The binder covered a mixed surface on an SCP2 domain-containing protein from Kitasatospora: a hydrophobic patch of phenylalanine, methionine and leucine, bordered by aspartates on loops and helices. Every structure and binding effect described here was computed, not measured.

Target: MAIGFSFSRRADQGTPSGFDLGDMEISGAGGSASSAGRQPDQGMMIFLSVALLLDQIRQLLSAGRGSVAYCGVDSSFQVRFTVRKGEITAAESGREIEKLPVQDFITALLAATDDFADRELDKLPESDPARADLLLSLADFRKLA

Starting minibinder, 63 residues: MKEERREEILEKIEIIIHKLNILKELIENQNLSKRKIAVLEEYLKYYIDELEELIKEYKEVSE

A model of the two together, with the target as the first chain:
């Protein structure tokens, strides 16, 4: 069983910026949740959104049980993550996307975020706060791996 | 041409103001760490500078 994360910055936004809109897709055996192609549009401030996702998941996993309703920044995109007995479940509007061991979830989220950061952070101006924000959240999250 | 450019700049200004309000709401309504709040304050400072540059550009186009 595996969960997939895809993070992307939308094209055609001019000079790359920490405020740029992007999309998030979370996929698994039960289907997928995607911010793209929705009415109303669920595009989000993608750099802030990914960093907050890492932070909220880290806090949830540190607690070891409970639930968080993750919402993309400036978006109605929402996925609920629930942790119980070493497993995490991702669901959109009550529909289960995937349920898997916490360690497999950490590995997947970290890999997808590393890939996104590798593709996009160097495009931002050196002084853009999105660089430090995402890198700090990644550093903290990596401690779970 | 001149009027189209002014409208384009005003639209960018509105977008930045909206994003700054989102950051403010995030700081106010989320139980965030001191480190995260400091990062969001850096976002605010950086994009306020961007807003100042747009205002300067608007004035230049409007002369």

The binder's first helix lay against target F19, M45, L48 and D74. Its second helix also reached target F19 and followed the target from S127 to D140. A script chose the substitutions, applying each step to the best design so far.

The first step was I22L, and the variant seemed, by prediction, to bind far less strongly than the start. The isoleucine, on the first helix, had rested against target M45 and D74. With leucine the binder could not be placed reliably. Since the two are isomers, side-chain shape probably mattered here.

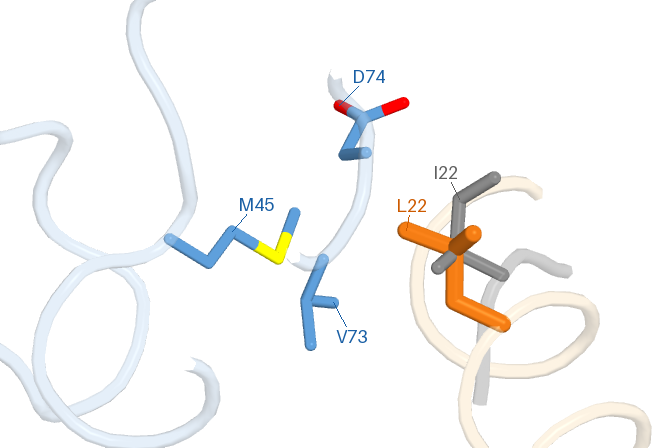
I22L beside target M45, V73 and D74, with the old side chain gray, the new one orange and target residues blue. Each close-up shows one of several predicted models, with close polar atoms joined by dashes; a bond that most other predictions lack is treated as absent in the text.

Q30R+Y47F sent predicted affinity down. In the binder's loop, R30 reached target L52, whereas glutamine had only grazed target Q56. On the second helix, F47 still touched target F19 but lacked the tyrosine's hydrogen bonds to target S17, D128 and the G18 backbone, and the binder shifted. The missing hydroxyl was a plausible cause, though neither substitution was tested alone.

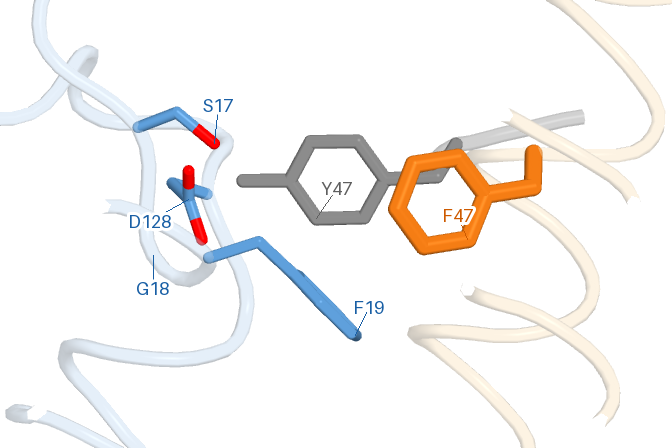
Y47F with target S17, G18, F19 and D128.

For V39Y+Y46R, the computed effect on binding was strongly unfavorable. On the second helix, V39 had leaned on target D133, and Y46 on target S127, D128 and P129. The variant had no dependable docking arrangement, so crowding at 39 and loss of the ring at 46 both remained guesses.

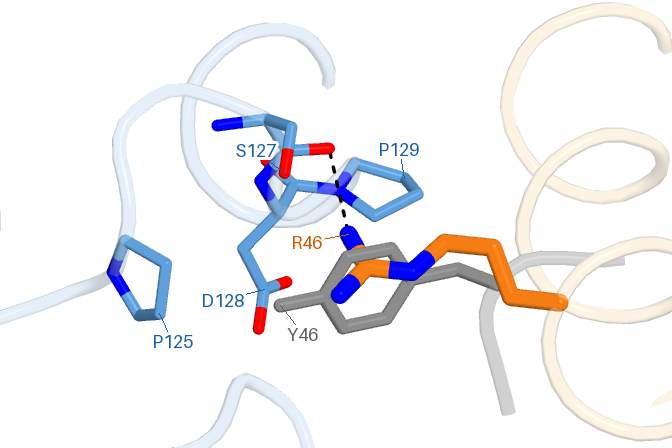
Y46R with target P125, S127, D128 and P129.

Y43Q left modelled affinity greatly diminished. This second-helix tyrosine had spanned target F19, L48, P129, A130 and D133, and glutamine kept only P129. Binder Y47 also lost its hydrogen bonds to target S17 and G18. A slim polar side chain apparently could not replace the broad ring.

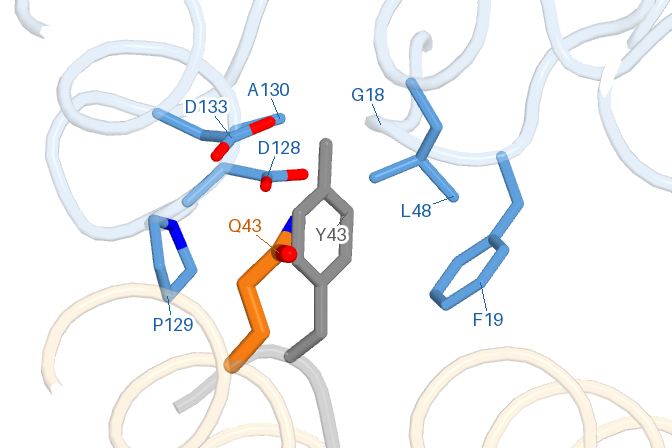
Y43Q among target F19, L48, P129, A130 and D133.

Next, K36M+Y47F lowered predicted binding. Methionine touched target L52 but gave up the second-helix lysine's salt bridges to target D55 and D133, while F47 again lacked the tyrosine's hydrogen bonds. The binder moved, and its H18 lost a hydrogen bond to target D74. Either substitution could have been responsible.

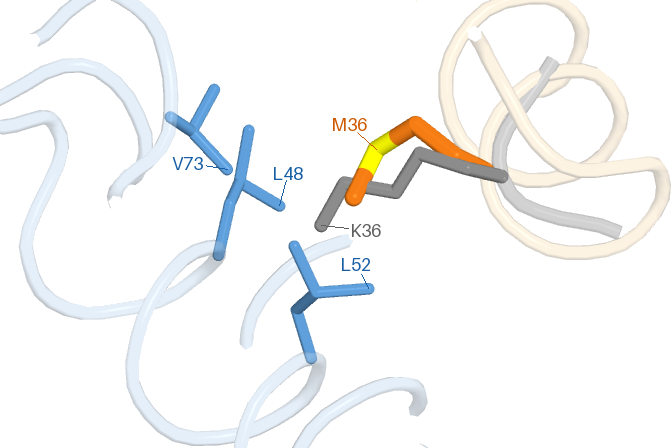
K36M near target L48, L52 and V73, with the old binder laid onto the new pose.

The Y43V variant appeared in the prediction to bind less strongly than the best design so far. In a shifted pose, valine met target F19 and M45 but none of the tyrosine's partners from P129 to D133. Together with the glutamine result, this suggested that position 43 needed size as well as hydrophobicity.

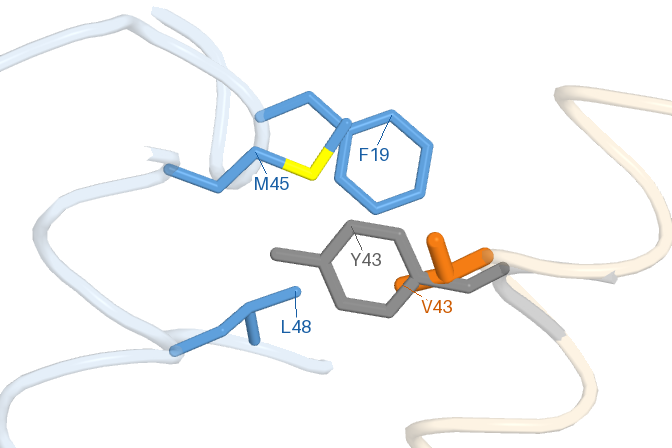
Y43V near target F19, M45 and L48, with the old binder laid onto the new pose.

With K19M+L23I, computed affinity stayed about flat, and the pair was not kept. On the first helix, methionine covered target F19 and M45 as lysine had, presumably because both offer a long nonpolar stretch. Binder I23 held target L48 but lost target F19, while binder L26 picked up target V73.

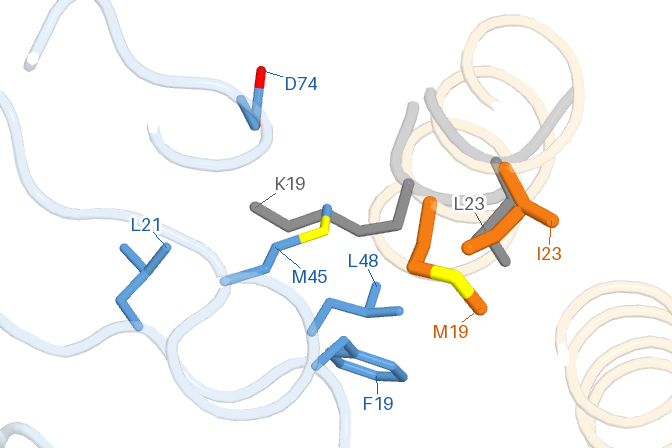
K19M+L23I with target F19, L21, M45, L48 and D74.

The predicted effect of I22H+E42L was unfavorable. Histidine gained a hydrogen bond to target D74 but lost target M45, and L42 on the second helix settled against target P129, which glutamate had only brushed. Losing the nonpolar contact may have outweighed these gains, but the two substitutions could not be separated.

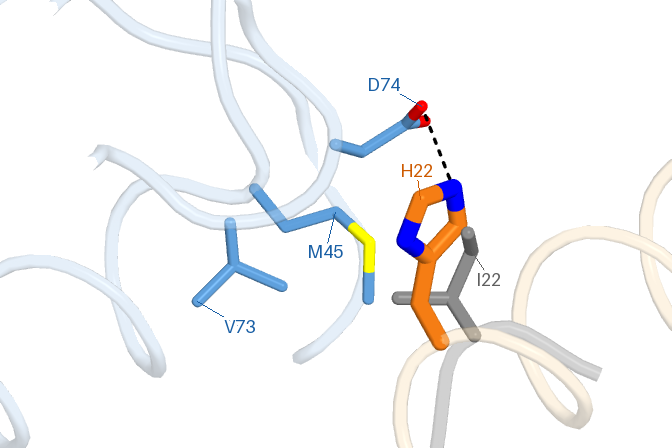
I22H with target M45, V73 and D74.

After R35Y, expected affinity was sharply reduced. The arginine, on the second helix, had lain against target L136 and formed a salt bridge with target D140. No trustworthy pose emerged for the variant, but tyrosine carries no positive charge, so the lost ion pair was a reasonable suspect.

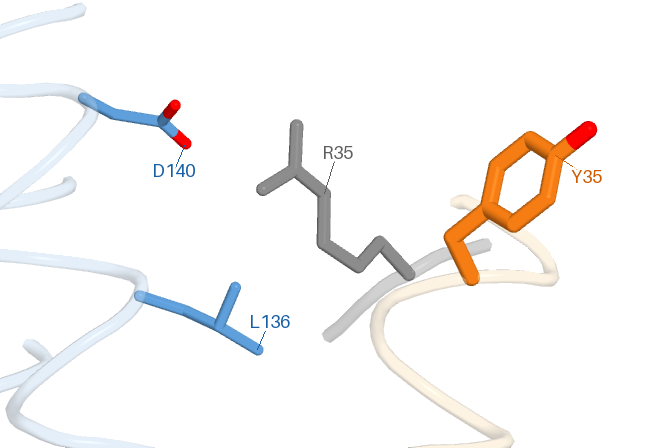
R35Y near target L136 and D140, with the variant laid onto the earlier design's pose.

E42I lowered modelled binding by a large margin. The glutamate had hardly reached target P129, and the variant could not be positioned with confidence. The contacts did not explain this result.

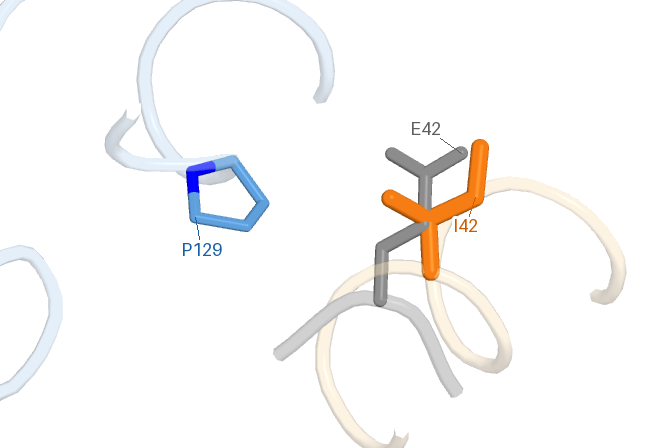
E42I beside target P129.

The L26Y+Y46L variant looked far weaker in predicted binding. On the first helix, L26 had only skimmed target L52, whereas tyrosine contacted target L48 and L52 and hydrogen-bonded to target D133. Binder L46 kept only target P129, the pose changed, and binder Y47 lost its bond to target S17. The new contacts seemingly came at the expense of established ones.

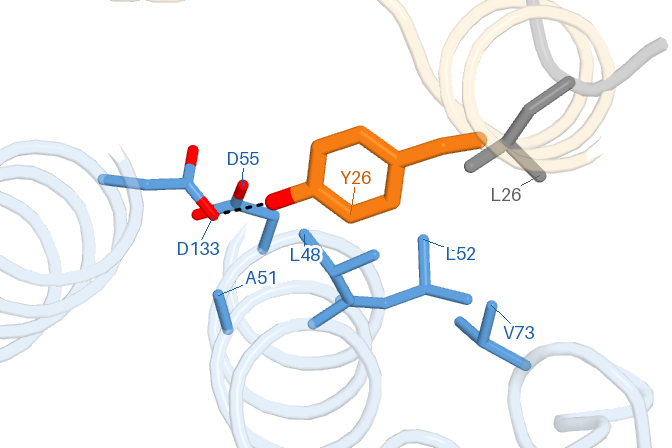
L26Y with target L48, L52, V73 and D133.

L26R pushed computed affinity steeply down. Arginine formed salt bridges with target D55 and D133, already the partners of binder K36. Meanwhile binder R35 lost target D140, binder L23 lost target L48, and binder Y47 lost target S17. A long side chain at 26 may have unsettled the wider interface despite attractive local chemistry.

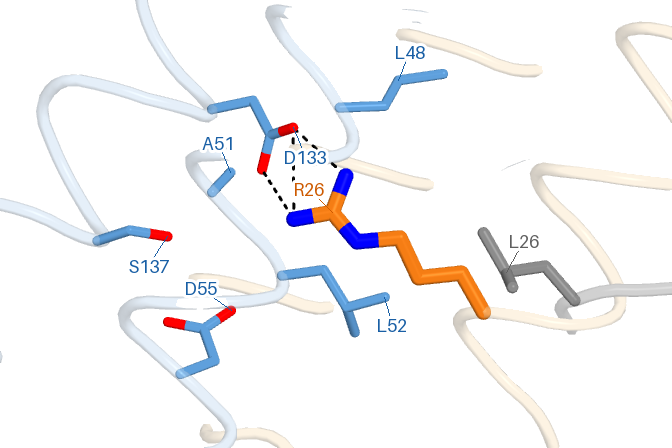
L26R with target L48, L52, D55 and D133.

For I22V, the predicted effect on binding was favorable, and the variant became the best design so far. Valine touched target M45 and D74 just as isoleucine had, so the contacts offered no clear explanation. Given the leucine and histidine variants, a compact, beta-branched side chain may simply have fitted best.

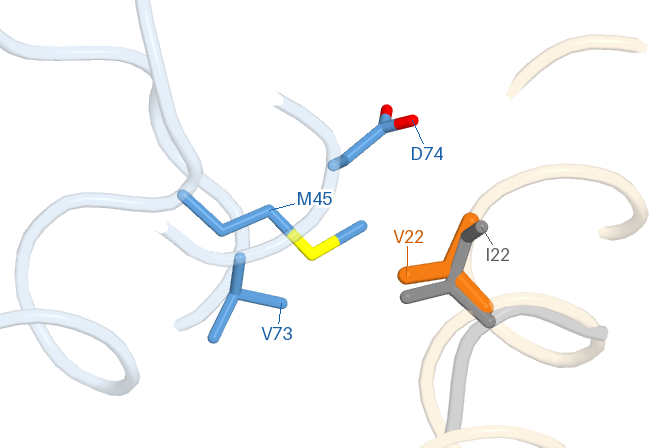
I22V with target M45, V73 and D74.

Added on top of I22V, Y43W+E53K improved modelled affinity, and both substitutions were carried forward. Tryptophan kept the tyrosine's contacts with target G18, F19, L48, P129, A130 and D133 and added a hydrogen bond to D133, a natural partner for an indole NH. Binder K19 gained a salt bridge to target D74, and binder L26 met target L48 and L52, although binder L23 and Q30 lost target L48 and Q56, respectively.

Position 53, on the second helix, made no lasting target contact before or after. Tryptophan was therefore the likelier contributor, but the charge reversal could also have helped near an acidic surface.

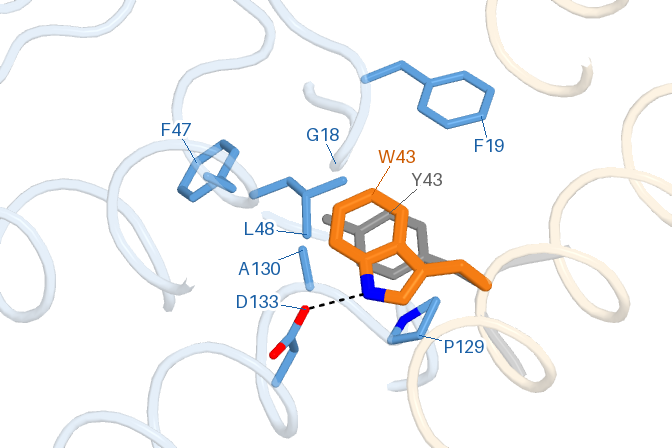
Y43W among target G18, F19, L48, P129, A130 and D133.

Here V39I kept predicted binding roughly steady, and it was not adopted. Both side chains rested on target D133, so the extra carbon seemed tolerated without finding a new partner.

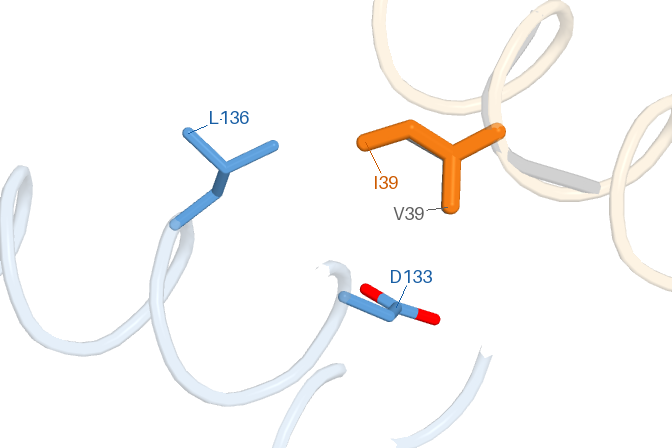
V39I with target D133 and L136.

The K19W+Y47H variant seemed, as computed, to bind far less strongly than the best design so far. Binder W19 added target L48 but gave up the salt bridge to target D74. Binder H47 retained only target F19, losing the tyrosine's hydrogen bonds. The binder shifted, and its L23 and L26 lost hydrophobic contacts. Both substitutions could have contributed.

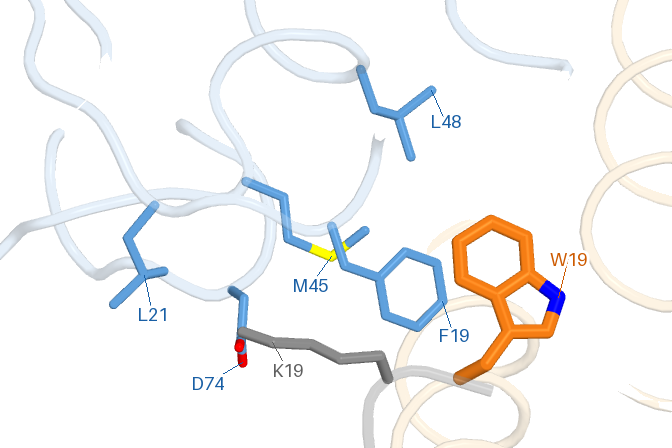
K19W with target F19, L21, M45, L48 and D74.

The best design overall was I22V+Y43W+E53K, which had a confidently modelled interface and was predicted to bind far better than the start.

Final sequence: MKEERREEILEKIEIIIHKLNVLKELIENQNLSKRKIAVLEEWLKYYIDELEKLIKEYKEVSE

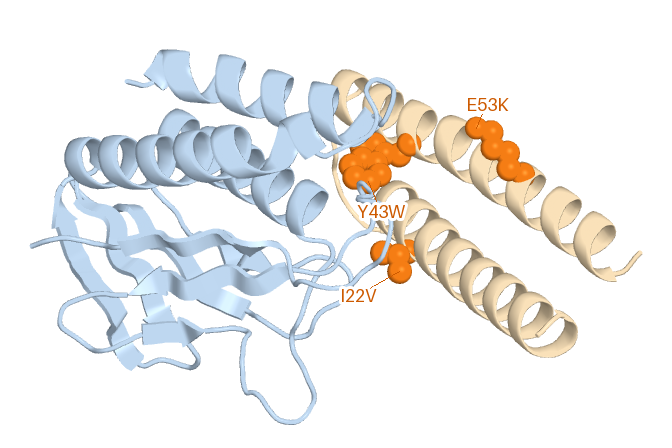
The final complex, with the target pale blue, the binder pale orange and the I22V, Y43W and E53K side chains as orange spheres.

For this target, the predictions favored a large aromatic at binder position 43, bridging target F19 and L48 to target P129, A130 and D133. The best design used tryptophan there, alongside K53. They also favored a small, beta-branched residue at 22 against target M45 and D74, with valine doing best.

Around that core, the favored design met the target's aspartates with complementary groups: binder H18 and K19 at D74, R35 at D140, and K36 at D55 and D133. It kept binder Y46 along target S127 to P129, and binder Y47 hydrogen-bonded to target S17, G18 and D128. The case for K36 and these tyrosines rested on paired substitutions, and H18 was never varied. Modest aliphatic side chains suited binder positions 23, 26 and 39.

The predictions argued against shrinking position 43, putting leucine at 22, replacing R35 with tyrosine or making E42 hydrophobic. Variants that lost the Y47 hydroxyl or enlarged position 26 also fared worse, even when they gained hydrogen bonds or salt bridges.